User: The target is a DUF507 domain-containing protein from an Acidobacteriota bacterium.

Target sequence: MRLTSDEIEFLSRKIVKTLVAEGKLEVDSQPRVMGDIMKVITDEMSVEDRLNEEVRAVLMQHAAEMERSNMSYTDMFKMLKKKMAKEKGIIL

Starting nanobody, numbered sequentially rather than by an antibody scheme: EVQLVESGGGLVQTGDSLRLSCAASGSGGIILMMAWFRQAPGKQRELVARVIDEDNIAYADFAKVRFTISRDTAKQTVYLQMSSLRPEDTAVYYCAVLDTSAQYWGQGTQVTVSS

Predicted complex (target, then binder):
Amino acid sequence: MRLTSDEIEFLSRKIVKTLVAEGKLEVDSQPRVMGDIMKVITDEMSVEDRLNEEVRAVLMQHAAEMERSNMSYTDMFKMLKKKMAKEKGIIL
Amino acid sequence: EVQLVESGGGLVQTGDSLRLSCAASGSGGIILMMAWFRQAPGKQRELVARVIDEDNIAYADFAKVRFTISRDTAKQTVYLQMSSLRPEDTAVYYCAVLDTSAQYWGQGTQVTVSS
């Protein structure tokens, strides 16, 4: 599931406010830490988009083989994405 | 380049069992699927069974009751346990492996079931 920019901002703000309320983050650091969190989330979404495209490209190359072997595109996408993510160190 | 080493074929009698095995080596990519196909004289090569992972197995209708495919991921080996063999199971059985680059085929192992 892809998050929108508004959703990323909302989650990041909620995390930072919770940390401040718990005494784990200084109030003066809120804007900087919020920005860092938003960047991390945005970068992870971009990584997943690129992974999805790579998975699709591989499966498109093997469409005939998949048909001969009674293989579901959905099952193959899920399995290959999981394996490629693990190989690349991507957390899903 | 993937190399496939098949074993376990032979001549048996109706009602016998055989276990085929196929060891894969040399994959530079991710193995997507391992499978067994067969080709009887005068017929098209047909899927017998394939495995994607431990929980995603499919069988041809003729194989569902009598054959079991399994995979040893650590050894990259696929097995076909064939039970209650019949003369119509006579065919060359081929191991197939699909990795991210290509589909590879073994040389085939003959299974002959006499009446």

Expert: All structures and binding effects here are model predictions, so experiments could show something different.

User: Can I order the nanobody with proline in place of Met33 and valine in place of Ile52 without losing binding?

Expert: No, predicted binding drops sharply, and no reliable complex emerges. Met33 in CDR1 rests against target Ser69 and Met71, while Ile52 in CDR2 meets target Met71, Met76 and Met79. Both swaps shorten greasy side chains, and proline may also distort the backbone. The starting sequence remains the working design.

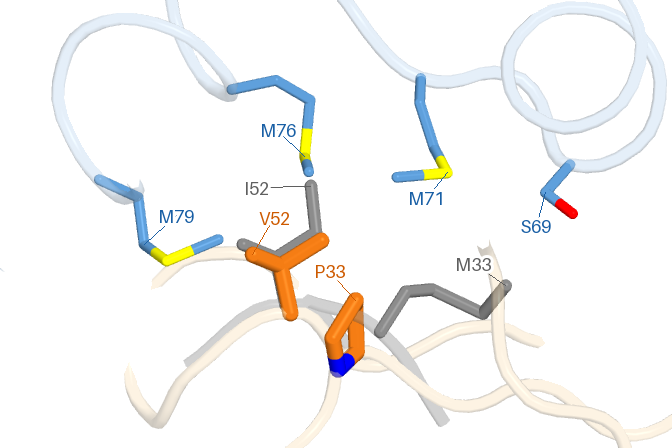
Proline in place of Met33 and valine in place of Ile52, overlaid on the earlier pose, with old side chains gray, new ones orange and target Ser69, Met71, Met76 and Met79 blue. These views use one predicted model apiece and draw its polar contacts as dashes; a bond that most other predictions lack is treated as absent in the text.

User: Do threonine in place of Ile52 and methionine in place of Gln103 weaken or strengthen the grip?

Expert: They strengthen the predicted grip, and both enter the working design. Thr52 only grazes target Met76 and Met79. Met103 in CDR3 still lies against target Glu65 but loses glutamine's hydrogen bond to target Arg68. Binder Asn56 also loses its bond to target Asp75. However, binder Asp53 now reaches target Met79 and Lys83, and binder Glu54 reaches Met79, so CDR2 may be settling more favorably.

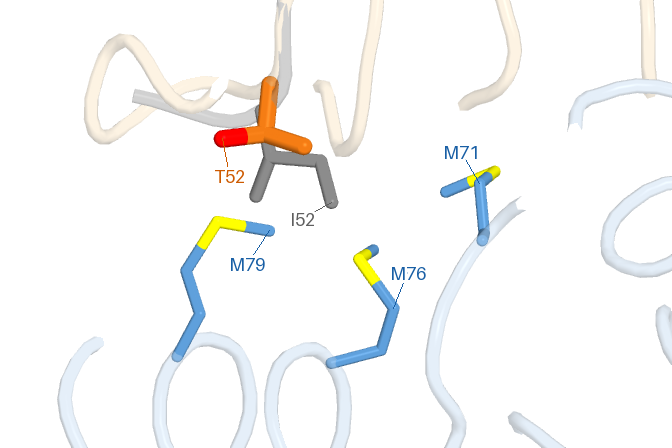
Threonine in place of Ile52, with target Met71, Met76 and Met79.

User: How would asparagine in place of Asp53 and isoleucine in place of Leu98 change the interaction?

Expert: They would weaken it greatly, with no dependable pose predicted. Asp53 forms a salt bridge with target Lys83, which neutral asparagine cannot do. Leu98 in CDR3 sits against target His62 and Met71, where isoleucine's earlier branch may fit poorly. Neither swap is kept.

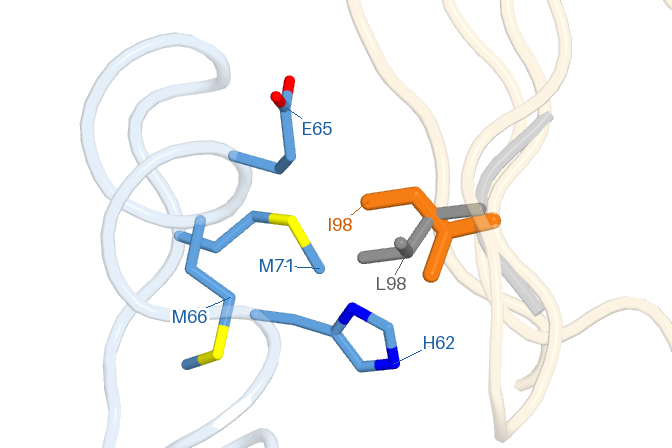
Isoleucine in place of Leu98, overlaid on the earlier pose, with target His62, Glu65, Met66 and Met71.

User: Can I safely order arginine in place of Leu32 and threonine in place of Asp53?

Expert: No, binding is expected to fall steeply, and the model cannot place the binder confidently. Leu32 in CDR1 lies on target Met76, Met79 and Leu80, an oily patch ill suited to a charge. Threonine also gives up the charge pairing with target Lys83. Both are dropped.

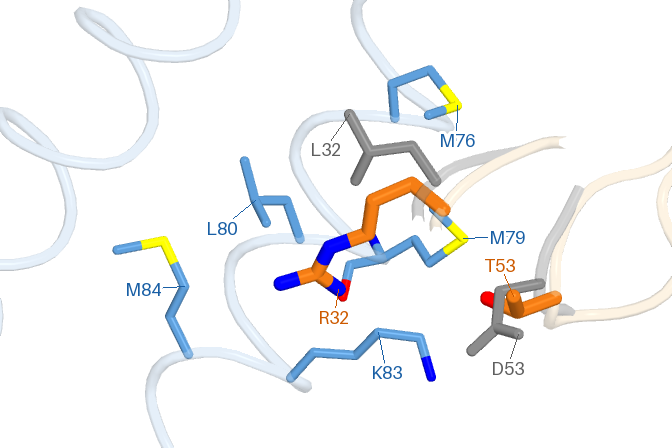
Arginine in place of Leu32 and threonine in place of Asp53, overlaid on the earlier pose, with target Met76, Met79, Leu80 and Lys83.

User: Is the grip weaker or stronger with tyrosine in place of Ile30 and isoleucine in place of Glu54?

Expert: Weaker, by prediction, so the working design stands. Ile30 in CDR1 touches target Leu80, Lys83 and Met84, whereas tyrosine keeps only Lys83, and binder Leu32 slips off Leu80. The ring may be too bulky here. Ile54 retains target Met79 but loses glutamate's salt bridge to target Lys82.

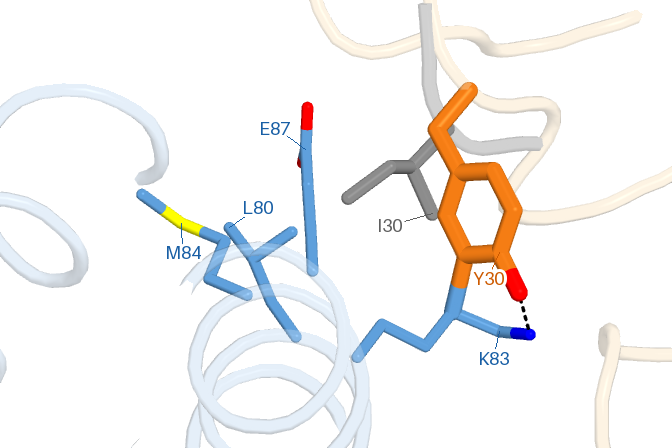
Tyrosine in place of Ile30, with target Leu80, Lys83, Met84 and Glu87.

User: What would tryptophan in place of Arg50, glycine in place of Asp53 and isoleucine in place of Leu98 do?

Expert: They would severely weaken predicted binding, leaving no credible pose, and are discarded. Arg50 in CDR2 hydrogen-bonds to the backbone of target Ser69 and Asn70, which tryptophan is unlikely to reproduce. Glycine removes the bridge to target Lys83, and isoleucine reshapes the contact with target His62 and Met71.

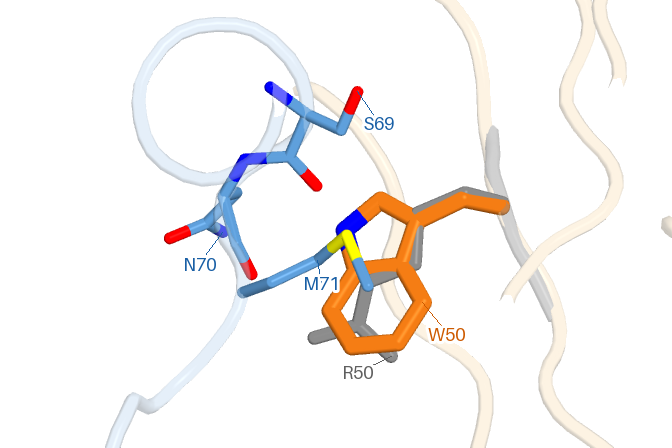
Tryptophan in place of Arg50, overlaid on the earlier pose, with target Ser69, Asn70 and Met71.

User: Can I order phenylalanine in place of Ile30, isoleucine in place of Leu32 and tyrosine in place of Leu98 and keep binding?

Expert: No, predicted binding is much poorer and the pose uncertain, so none is kept. The original residues cover target Leu80 and Met84, Met76 and Met79, and His62 and Met71, respectively. The replacements are largely hydrophobic too, which suggests that shape matters as well as greasiness.

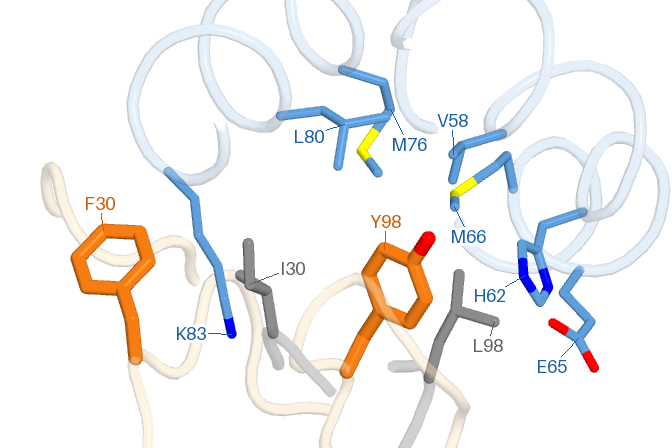
Phenylalanine in place of Ile30 and tyrosine in place of Leu98, with target His62, Glu65, Met66, Leu80 and Lys83.

User: Do aspartate in place of Glu54 and lysine in place of Asn56 loosen or tighten the grip?

Expert: They tighten it in the prediction, and both join the working design. Asn56 has no lasting contact, but lysine reaches from CDR2 to form a salt bridge with target Asp75. Asp54 stays on target Met79 while losing the bridge to target Lys82. Binder Thr52 gains target Met76, and binder Arg50 leaves target Met71. The new charge pair plausibly helps, though the swaps are not separated.

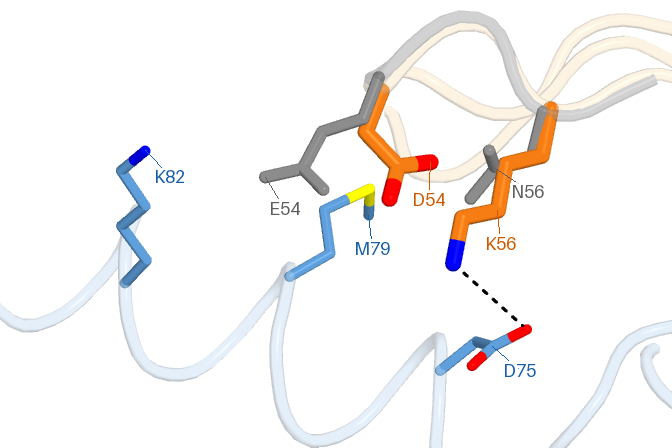
Aspartate in place of Glu54 and lysine in place of Asn56, with target Asp75, Met79 and Lys82.

User: How would glutamate in place of Ile30, isoleucine in place of Thr52 and arginine in place of Ser101 affect the interaction?

Expert: They would weaken it heavily, with no trustworthy complex predicted. Glutamate brings a charge to the site on target Leu80 and Met84, a likely liability. Isoleucine restores the starting residue beside target Met76, and Ser101 in CDR3 only brushes target Gln61 and His62. The set is not kept.

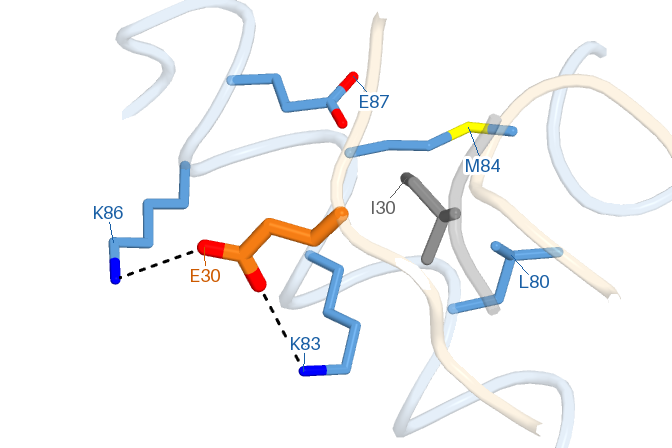
Glutamate in place of Ile30, with target Leu80, Lys83, Met84 and Glu87.

User: Can I order lysine in place of Arg50 and asparagine in place of Leu98 without risking binding?

Expert: No, computed binding falls a long way and the pose is unreliable. Lysine keeps the charge but lacks arginine's broad hydrogen-bonding head for the backbone of target Ser69 and Asn70. Asparagine makes a hydrophobic contact with target His62, Glu65 and Met71 polar. Both are set aside.

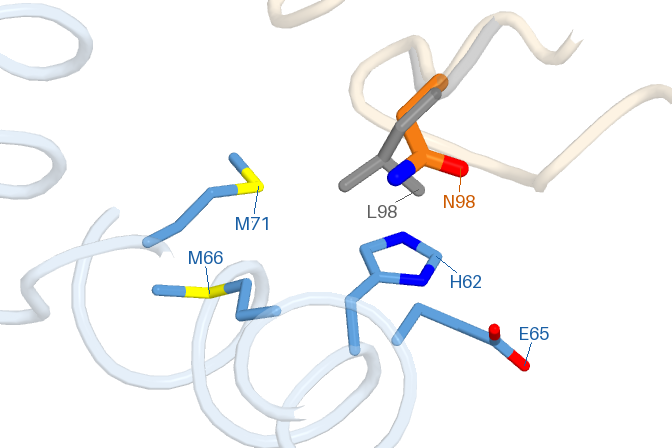
Asparagine in place of Leu98, overlaid on the earlier pose, with target His62, Glu65, Met66 and Met71.

User: Would aspartate in place of Thr52 and tyrosine in place of Leu98 weaken or strengthen the hold?

Expert: Weaken it greatly, according to the model, which finds no convincing pose. Aspartate puts a charge where threonine meets greasy target Met76, and tyrosine may crowd target His62 and Met71. The working design is unchanged.

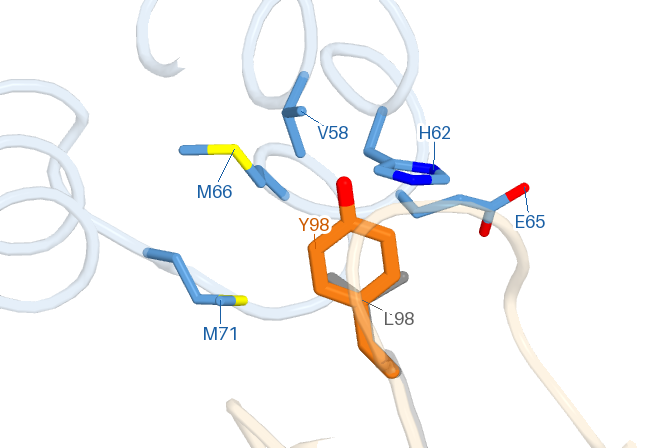
Tyrosine in place of Leu98, overlaid on the earlier pose, with target Val58, His62, Glu65 and Met71.

User: How would leucine in place of Thr52 and phenylalanine in place of Leu98 alter the interaction?

Expert: They would weaken the predicted interaction considerably, so neither stays. Leu52 adds target Met71 to its Met76 contact. Phe98 keeps target His62 and Met71 and trades Glu65 for Met66, while framework Phe37 gains target Ser69. These contacts do not explain the loss: touching more is not necessarily fitting better.

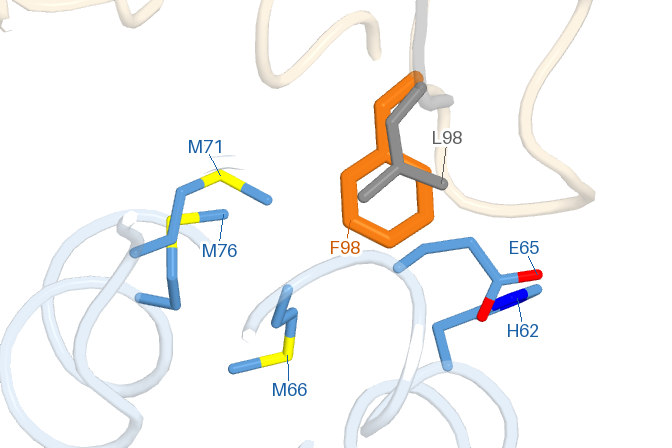
Phenylalanine in place of Leu98, with target His62, Glu65, Met66 and Met71.

User: Is it safe to order tryptophan in place of Arg50, tyrosine in place of Leu98 and proline in place of Thr100?

Expert: No, expected binding plunges and no clear pose remains. Thr100 in CDR3 touches target Val58 and hydrogen-bonds through its backbone to target His62. Proline lacks a backbone NH and could disturb that arrangement. The two rings also replace Arg50's hydrogen-bonding head and Leu98's compact shape. All three are dropped.

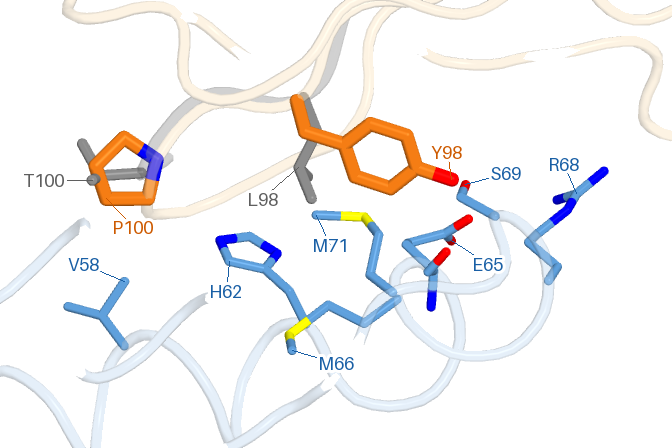
Tyrosine in place of Leu98 and proline in place of Thr100, overlaid on the earlier pose, with target Val58, His62, Glu65 and Met71.

User: Do alanine in place of Thr52, threonine in place of Asp54 and isoleucine in place of Asp99 strengthen or weaken the grip?

Expert: They weaken the modelled grip drastically, with no firm placement, and are not kept. Alanine offers target Met76 less surface, Asp54 normally leans on target Met79, and Asp99 in CDR3 just skims target His62. Such modest contacts do not readily account for the drop.

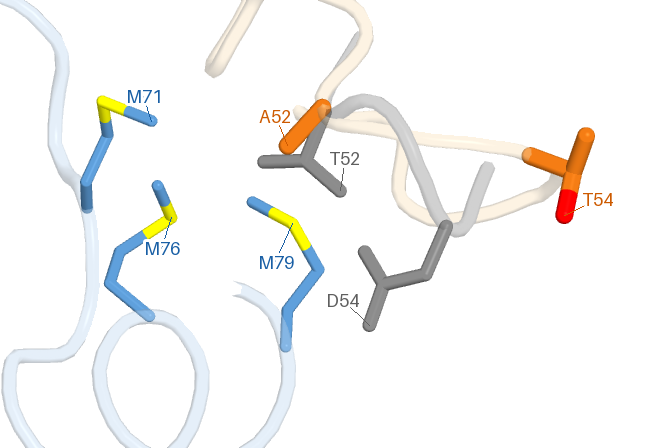
Alanine in place of Thr52 and threonine in place of Asp54, with target Met71, Met76 and Met79.

User: What changes with lysine in place of Arg50 and glutamate in place of Asp53?

Expert: Predicted binding becomes far weaker, without a dependable pose, so both are rejected. Each swap preserves charge. That suggests geometry matters in Arg50's bonds to the target backbone, Asp53's bridge to target Lys83, or both.

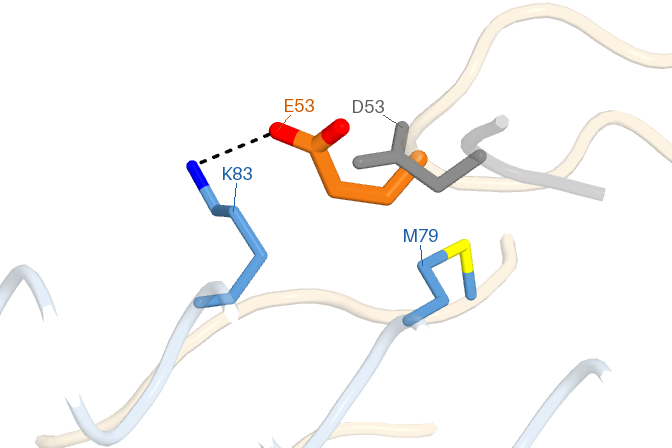
Glutamate in place of Asp53, with target Met79 and Lys83.

User: Can I order leucine in place of Ile30, alanine in place of Arg50 and glutamate in place of Asp99 without losing binding?

Expert: No, the model predicts a large loss and no settled complex. Alanine cannot make arginine's hydrogen bonds to target Ser69 and Asn70, which is the likeliest problem. The milder swaps, beside target Leu80 and His62, cannot be judged separately. The working design stays.

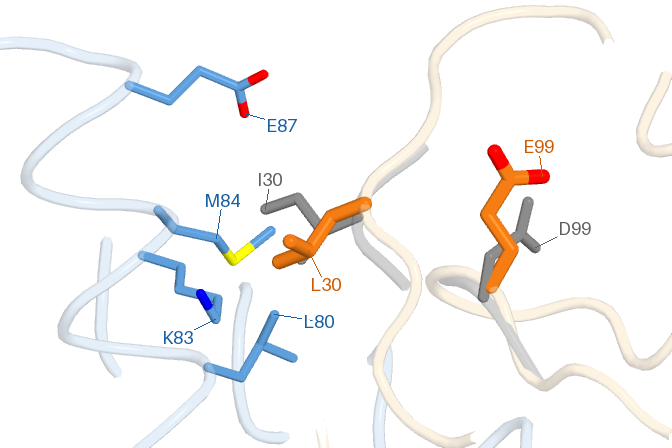
Leucine in place of Ile30 and glutamate in place of Asp99, overlaid on the earlier pose, with target Leu80, Lys83, Met84 and Glu87.

User: Is the hold weaker or stronger with threonine in place of Ile31, methionine in place of Leu32 and arginine in place of Ser101?

Expert: Stronger, as predicted, and all three enter the working design. Flexible Met32 keeps leucine's partners, target Met76, Met79 and Leu80. Position 31 in CDR1 shifts from grazing target Met79 to grazing Lys83, and Arg101 stays peripheral near target Gln61 and His62. Binder Ile30 gains target Glu87, and binder Asp99 gains a backbone hydrogen bond to His62. The loops may sit better, but no single swap can be credited.

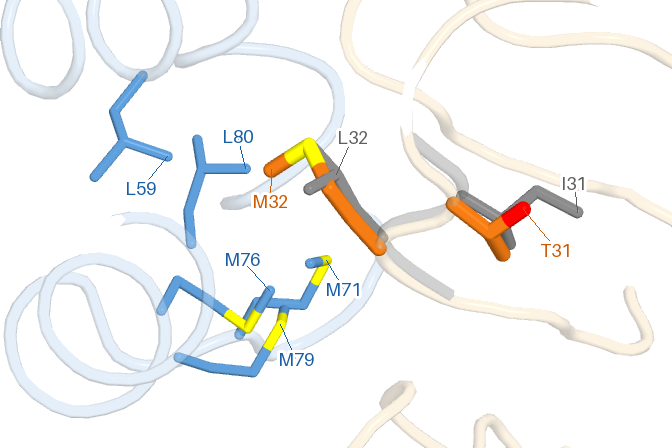
Threonine in place of Ile31 and methionine in place of Leu32, with target Met76, Met79 and Leu80.

User: How would tyrosine in place of Thr52 and leucine in place of Ala58 change the interaction?

Expert: They would weaken it sharply, with no reliable pose computed. Both add bulk to CDR2, where Thr52 meets target Met76 and Ala58 lies just within reach of target Asn70. Crowding is a plausible cause, and neither is kept.

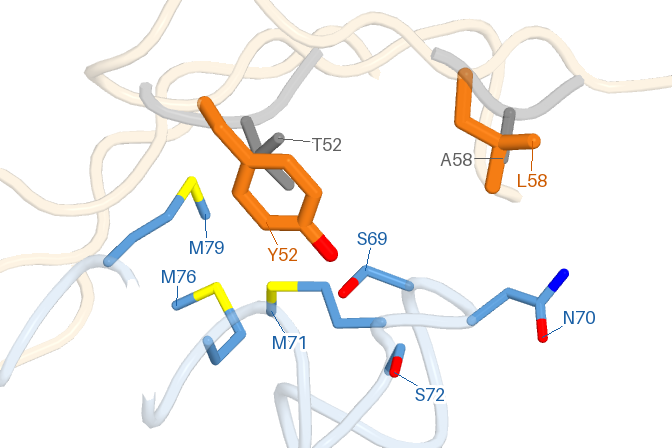
Tyrosine in place of Thr52 and leucine in place of Ala58, with target Asn70, Met71, Met76 and Met79.

User: Can I order aspartate in place of Thr31 and aspartate in place of Arg101 and retain binding?

Expert: No, predicted binding drops substantially, so both are discarded. Asp31 makes no stable contact, and Asp101 only brushes target His62. Binder Met33 gains target Met79, and binder Arg50 and Thr52 gain target Met71, but Ile30 loses target Leu80, Lys83 and Met84. Added negative charge at the rim may shift the binder off that patch.

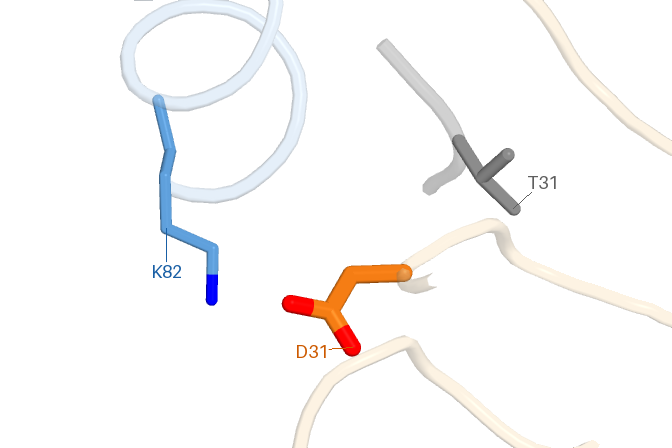
Aspartate in place of Thr31, with the previous binder overlaid on the new pose, near target Lys82.

User: Which design is best overall, and what does this target want?

Expert: The best carries Thr31, Met32, Thr52, Asp54, Lys56, Arg101 and Met103. It is predicted to bind far better than the start, with moderate confidence in the interface.

Its sequence: EVQLVESGGGLVQTGDSLRLSCAASGSGGITMMMAWFRQAPGKQRELVARVTDDDKIAYADFAKVRFTISRDTAKQTVYLQMSSLRPEDTAVYYCAVLDTRAMYWGQGTQVTVSS

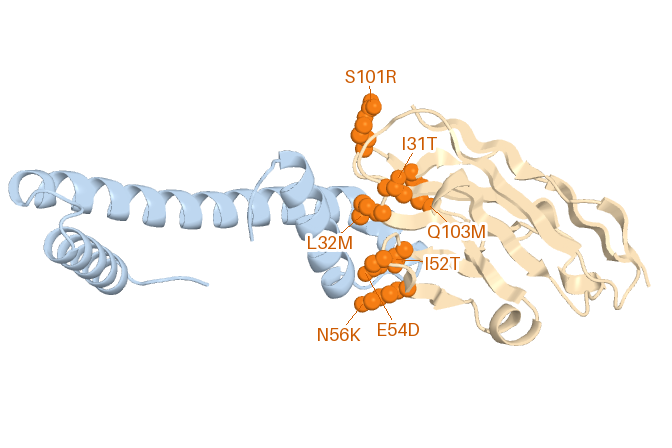
The final complex, with the target pale blue, the binder pale orange and side chains that differ from the start as orange spheres.

The predictions favor non-aromatic hydrophobic side chains against the target's methionine-rich helical surface: binder Ile30 on Leu80 and Met84, Met32 on Met76, Met79 and Leu80, and Met33 and Leu98 on Met71. Small Thr52 suits the spot beside target Met76.

Around that core, they favor binder Arg50 bonding to the backbone of target Ser69 and Asn70, Asp53 pairing with target Lys83, and Lys56 pairing with target Asp75. The backbone of binder Asp99 and Thr100 holds target His62.

They disfavor rings at binder positions 30, 50, 52 and 98, charges at 30, 32 and 52, proline at 33 or 100, and acids at 31 and 101 together. Even conservative replacements of Arg50, Asp53 or Leu98 appear only in poorer designs. Because every step combines swaps, these preferences are inferences about each position.